Engineer: The nanobody covers a largely helical surface of a bacterial nucleotidyltransferase, where aromatic side chains lie beside a run of glutamates.

The target is: MSIDISNLKSALDTLKSSIKTLNANRTCNFADMLEDSCIKRFEYTLEIARKLMKKVLKKVYGITEEELTVNNTFRFMQGYNFITNWENWKEYNEKRNNTAHEYDLIKSRKLIDLIPQFIEDTDFLIEKLEEKLPKND

The starting nanobody is: EVQLVESGGGVVQPGRSLRLSCAASGFTLSSYSMHWVRQAPGKGLEWIGNINKDGNAYYNPSLKSLVTISRDDSTNTLYLQMNSLRAEDTAIYYCARLGEDYNPPEYWGKGTLVTVSS

Structure prediction before any mutation:
């Protein structure tokens, strides 16, 4: 049995491209559209990562679905050394939920400020998934 | 009242084995997944493994050949067998029943200290 991480890698690459484009164009009159793209790609990447975390915990570590609340998913991932700071992941999820339910420019800008750290944390997760999980199958 | 009490810790020499116990009261162990977790000095929590309702145990891969988790349903006691102990295994060891975040609350023992030193 294999855990396929290719969708997470692709989503993260797309987010990296979006944040690079935004950083190069922050003063342009279309910067708001670039920010929206970064937010959407962050949301998509985070959701893929969360689903993959739950899959790994259930299939490899025998964690039950009833134990896999949002916060516990991140705590287990840190406890099994796939991520280094589960509270960062909690914050990513909370900020995503806030922007999804409210239109607040300040909250959107605070979420964008987290994206560089989210990219580093997701790179680390990908590295550990590749290191610790069987490839192909 | 739910209680978890770890015991069996102490000072051991490297290379030795040690078995920790976790006595549960106020609930039936076999109705829940149970976890062993440790915290080395100055470090965060590290999961050792778990044993599910069915009696199947799962382990942190970094520890897999060194530890065994078991359960005695007749005495409502959870066990952690540790072999080939190393200095880096020095930690406070906890047993825990985890549930949903804050409802119902998770339950932890007070821990038992294991010190591996020559």
């Amino acid at each position: 049995m294999s855990i396929d991480i290719s969708n997470l890698k692709s989503a993260l690459d797309t987010l990296k491209s979006s944040i690079k484009t935004l950083n190069a164009n922050r003063t342009c009159n279309f910067a708001d559209m670039l920010e929206d793209s970064c937010i959407k790609r962050f949301e998509y990447t985070l959701e893929i990562a969360r689903k993959l975390m739950k899959k790994v915990l259930k299939k490899v570590y025998g964690i039950t679905e009833e134990e896999l609340t949002v916060n516990n998913t991140f705590r287990f991932m840190q406890g099994y050394n796939f991520i280094t700071n589960w509270e960062n992941w909690k914050e990513y999820n909370e900020k995503r939920n806030n922007t999804a339910h409210e239109y607040d420019l300040i909250k959107s800008r605070k979420l964008i400020d987290l994206i560089p750290q989210f990219i580093e944390d997701t790179d680390f997760l990908i590295e550990k998934l590749e290191e610790k999980l069987p490839k192909n199958d | 009242e739910v209680q978890l009490v770890e015991s069996g810790g102490g000072v051991v020499q490297p290379g030795r084995s040690l078995r920790l116990s976790c006595a549960a009261s106020g609930f039936t162990l076999s109705s829940y997944s149970m976890h062993w977790v440790r915290q080395a000095p100055g470090k965060g929590l590290e999961w050792i493994g778990n044993i599910n309702k069915d009696g199947n145990a799962y382990y942190n891969p970094s520890l897999k050949s060194l530890v065994t988790i078991s359960r005695d349903d007749s005495t409502n006691t959870l066990y952690l067998q540790m072999n080939s102990l190393r200095a880096e295994d020095t930690a406070i060891y906890y047993c825990a029943r985890l549930g949903e975040d804050y409802n119902p609350p998770e339950y932890w023992g007070k821990g038992t200290l294991v010190t591996v030193s020559s």

How do they meet?

Analyst: Every structure and binding effect here is predicted by a model, not measured. Numbering runs sequentially along each chain, without an antibody scheme. The binder's framework residues W47, N60 and P61 cover target Y61, F76, G79 and Y80. All three CDR loops also make contact, including a salt bridge from CDR2's K53 to target E66.

Engineer: What does D101Y/E106Q in CDR3 do?

Analyst: Computed binding goes down. Binder D101 hydrogen-bonds to target T69 and rests against N71, while binder E106 forms a salt bridge with target R75. The candidate has no reliable pose, so its contacts are unknown. Losing the charge pair may matter, but neither change is isolated.

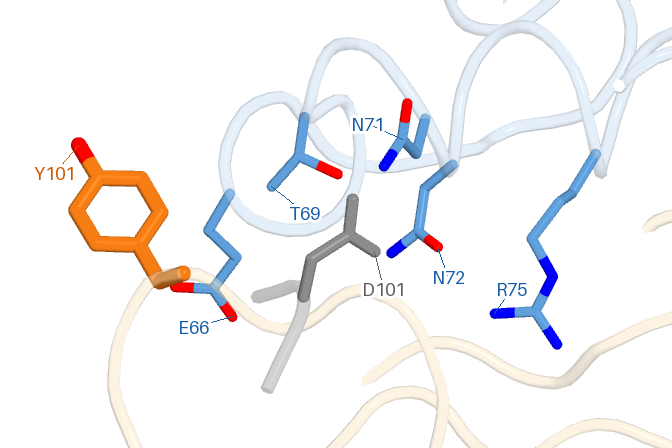
D101Y is overlaid on the earlier pose near target T69, N71 and R75, with the old side chain gray, the new one orange and target residues blue. The close-ups each come from a single predicted structure, whose polar contacts are dashed; the text goes by what most predictions agree on, which may be fewer bonds.

Engineer: And G99L, in the same loop?

Analyst: It is expected to reduce affinity. The backbone of binder G99 hydrogen-bonds to target N72, and with leucine the model cannot place the nanobody confidently. The loop may need a backbone shape that glycine adopts more easily.

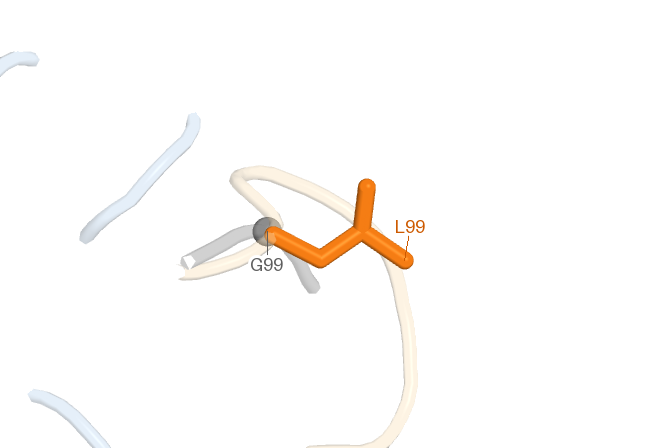
G99L is overlaid on the earlier pose, with no target residue close enough to draw.

Engineer: How about L98F/G99D?

Analyst: That candidate is less likely to bind, by the model. CDR3's L98 lies against target F76, next to the glycine's backbone bond, and no dependable arrangement emerges once both are replaced. A bulkier ring or a less flexible loop could be responsible.

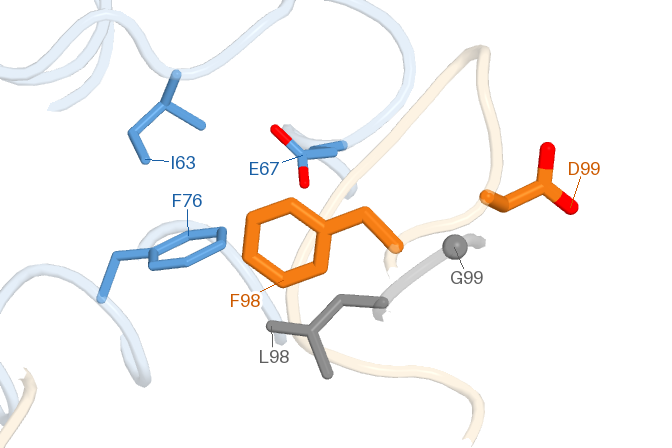
L98F/G99D is superimposed on the earlier pose beside target I63, E67 and F76.

Engineer: In CDR2, what comes of N50I/Y58N?

Analyst: Computed binding falls. Binder N50 hydrogen-bonds to target Y80 and the backbone of Y61, and binder Y58 sits against target Y61 and G62. The new pose is uncertain, but isoleucine's side chain cannot hydrogen-bond and asparagine offers less packing surface, so either may contribute.

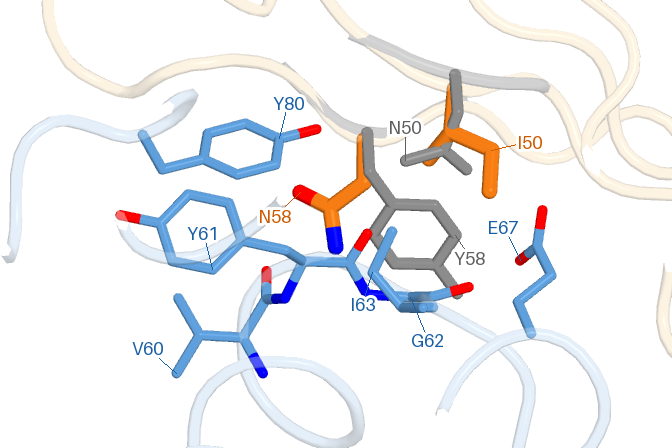
N50I/Y58N is laid over the earlier pose near target Y61, G62 and Y80.

Engineer: What about N50S alone?

Analyst: Affinity is expected to drop, and the model finds no convincing pose. Serine is polar but shorter than asparagine, so it may not reach the same partners on target Y61 and Y80.

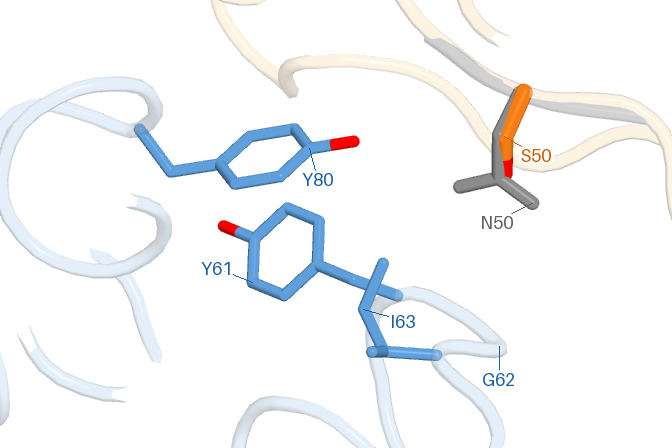
N50S is overlaid on the earlier pose beside target Y61 and Y80.

Engineer: And Y58F?

Analyst: By the model, binding becomes less likely. Phenylalanine retains the ring that meets target Y61 and G62, yet the placement turns uncertain. Only the hydroxyl is removed, and the contacts do not explain why it matters.

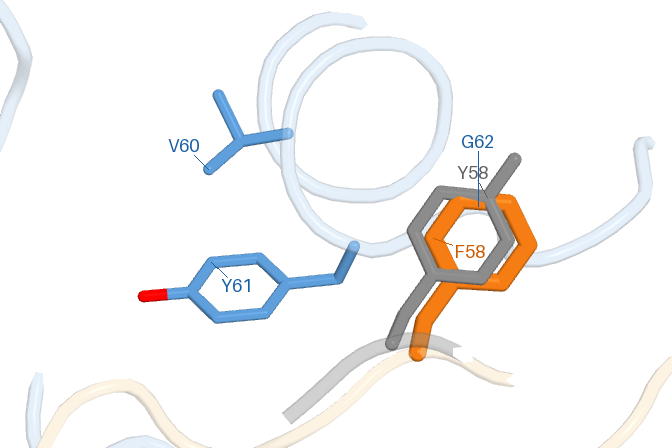
Y58F is shown with target V60, Y61 and G62.

Engineer: What does Y58A give?

Analyst: Lower computed binding, again without a trustworthy pose. Alanine's methyl group probably cannot cover target Y61 and G62 as tyrosine does. The starting sequence remains the best design so far.

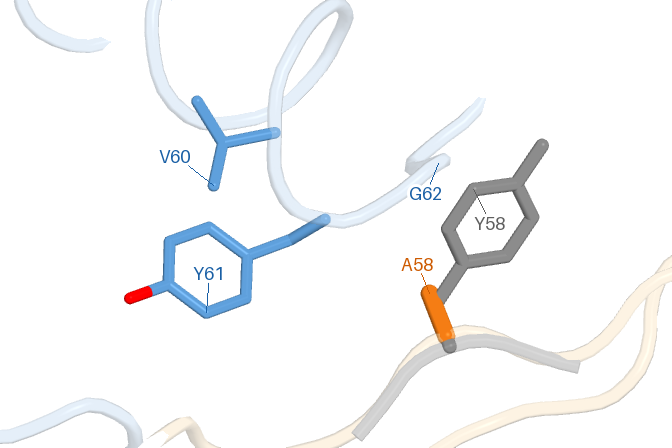
Y58A is superimposed on the earlier pose near target V60, Y61 and G62.

Engineer: How does N52Y, also in CDR2, fare?

Analyst: It is expected to reduce affinity. Binder N52 hydrogen-bonds to the backbone of target G62, whereas the tyrosine candidate has no settled position. A large ring may fit poorly where a small amide approaches the target's main chain.

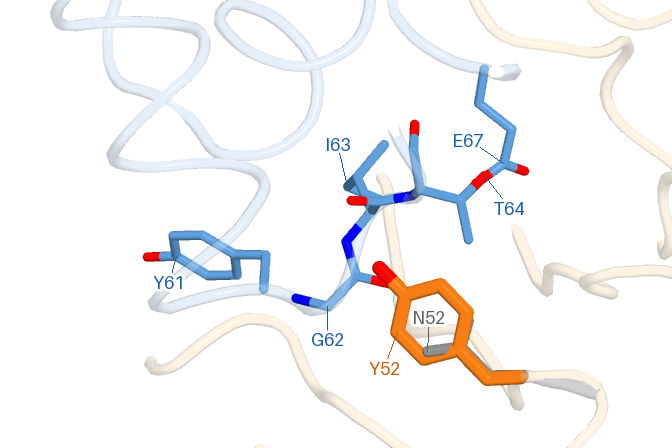
N52Y is laid over the earlier pose beside target G62, I63 and T64.

Engineer: What happens with E100Q in CDR3?

Analyst: Computed binding goes up. Binder E100 only grazes target E66 and T69, while Q100 settles against E66. Glutamine has a similar size without the negative charge, which plausibly eases repulsion from the target's glutamates. This candidate becomes the best design so far.

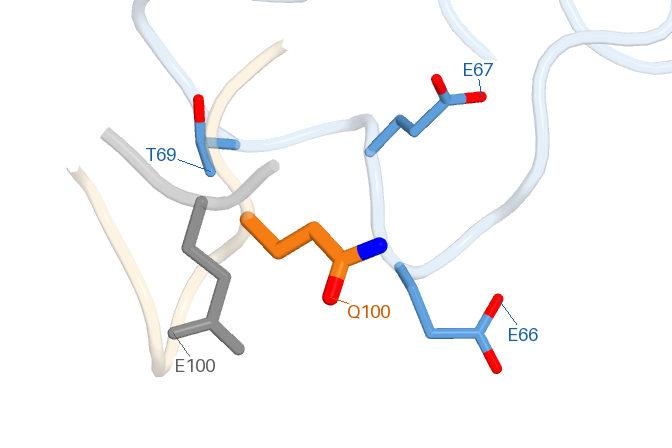
E100Q is shown with target E66, E67 and T69.

Engineer: And adding D101S to that?

Analyst: It is expected to enhance affinity. With Q100 in place, binder D101 makes only glancing contact with target E66 and T69. S101 forms a backbone-to-backbone hydrogen bond with E66. That bond does not use serine's hydroxyl, so the gain may come from removing another negative charge and letting the loop approach. E100Q/D101S carries forward.

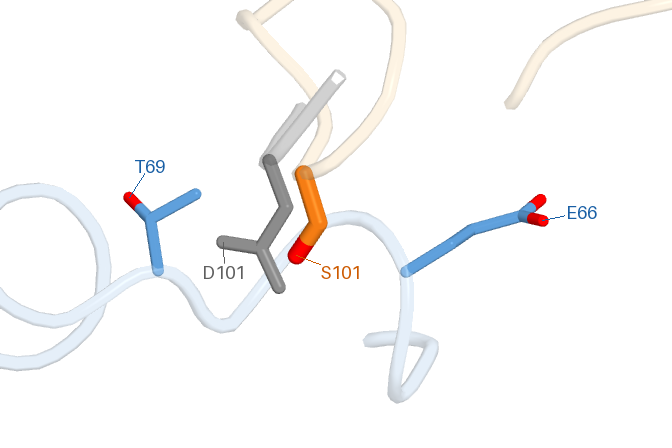
D101S is shown beside target E66 and T69.

Engineer: What about H35P in CDR1?

Analyst: Computed binding drops sharply. Binder H35 hydrogen-bonds to target E67 and leans on F76, and with proline no credible complex emerges. Proline lacks histidine's polar ring and may also distort the strand that carries it.

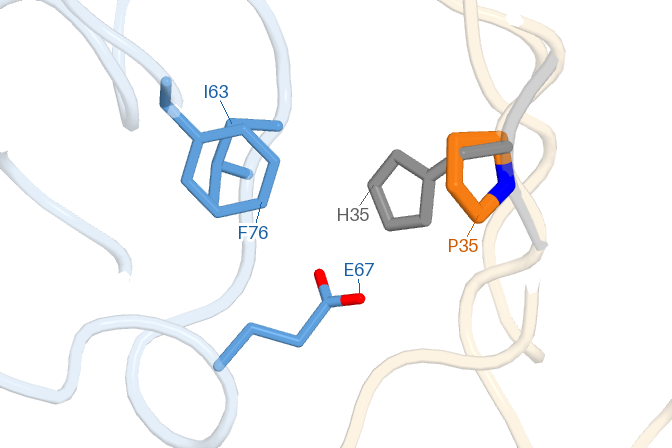
H35P is overlaid on the earlier pose near target I63, E67 and F76.

Engineer: How does G99D/E106D compare?

Analyst: It is far less likely to bind, by the model. The original residues supply the backbone bond to target N72 and the salt bridge to R75, and the candidate cannot be placed reliably. Aspartate at binder position 106 keeps the charge but shortens its reach. Every candidate replacing G99 loses ground, though this pair cannot tell us which change costs more.

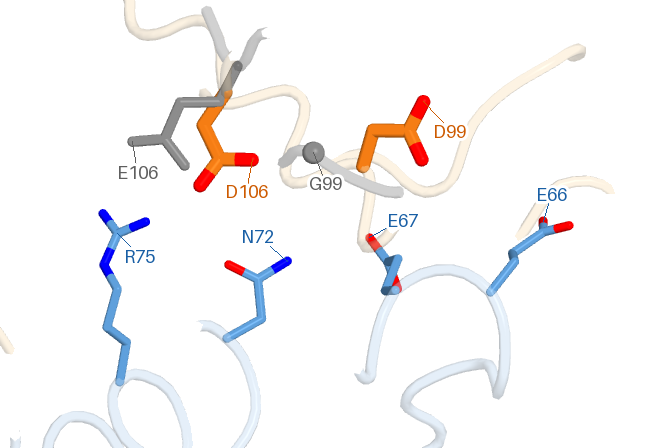
G99D/E106D is superimposed on the earlier pose with target E66, E67, N72 and R75.

Engineer: And N50I as a single change?

Analyst: A large loss of affinity is expected. In the best design so far, binder N50 still hydrogen-bonds to the backbone of target Y61, and isoleucine leaves the pose unresolved. Together with the serine result, this suggests the position needs both the reach and the polarity of asparagine.

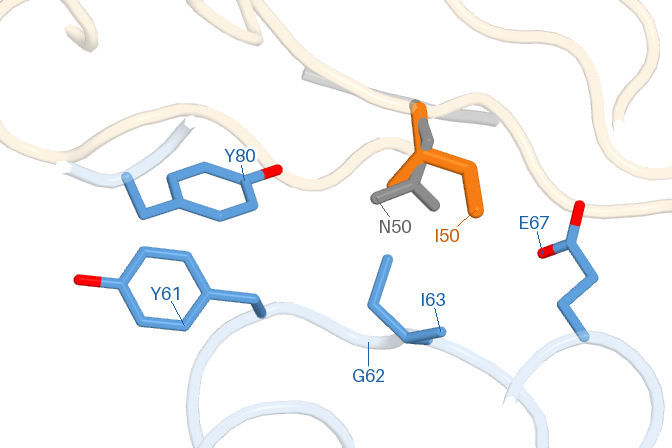
N50I is shown near target Y61, G62 and Y80.

Engineer: What does Y58F/S101N do?

Analyst: Computed binding goes down. Binder F58 keeps the packing against target Y61 and G62 here, but N101 loses the backbone bond to target E66 and only brushes E66 and T69. That lost bond may contribute, although Y58F is also unfavorable alone in the starting design. Neither change is kept.

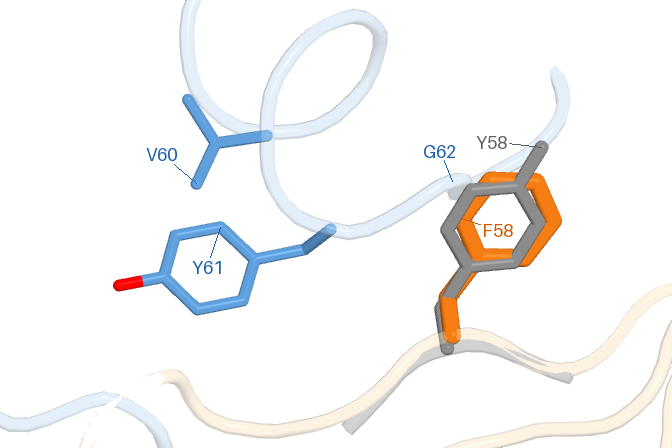
Y58F is shown next to target V60, Y61 and G62.

Engineer: And N56K/S101K?

Analyst: That candidate is more likely to bind, by the model, and both changes are kept. Binder K101 retains the backbone bond to target E66 and adds a salt bridge with E65, despite lying near the like charge of target K54. Position 56 in CDR2 makes no consistent target contact before or after. The new salt bridge is a plausible explanation, but neither change is tested alone.

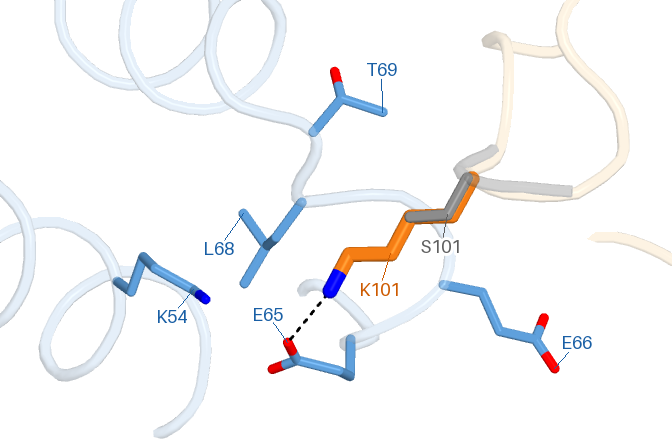
S101K is shown with target K54, E65 and E66.

Engineer: Which design is best overall?

Analyst: The one carrying N56K/E100Q/D101K relative to the start. Its computed binding is far higher, and the model is moderately confident in its interface.

Its sequence is: EVQLVESGGGVVQPGRSLRLSCAASGFTLSSYSMHWVRQAPGKGLEWIGNINKDGKAYYNPSLKSLVTISRDDSTNTLYLQMNSLRAEDTAIYYCARLGQKYNPPEYWGKGTLVTVSS

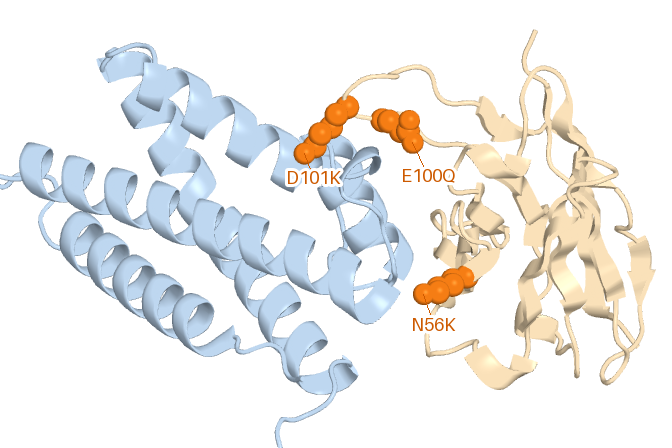
The whole final complex is shown with the target pale blue, the binder pale orange and the side chains that differ from the start as orange spheres.

Engineer: So what does this target want from a binder?

Analyst: The predictions favor neutral or positive CDR3 side chains facing target E65 and E66: glutamine at binder position 100, and lysine at 101, with its backbone bonded to E66. That charge preference appears local, since binder E106 pairs with target R75.

Over the target's aromatic patch, the favored design keeps W47, L98 and a tyrosine at 58 for packing. It also keeps H35 for target E67, K53 for target E66, the small amides N50 and N52 for the target's backbone, and glycine at 99. The predictions argue against acidic residues at binder positions 100 and 101, proline at 35, a shorter or nonpolar residue at 50, a bulky ring at 52, trimming Y58, and adding a side chain at 99.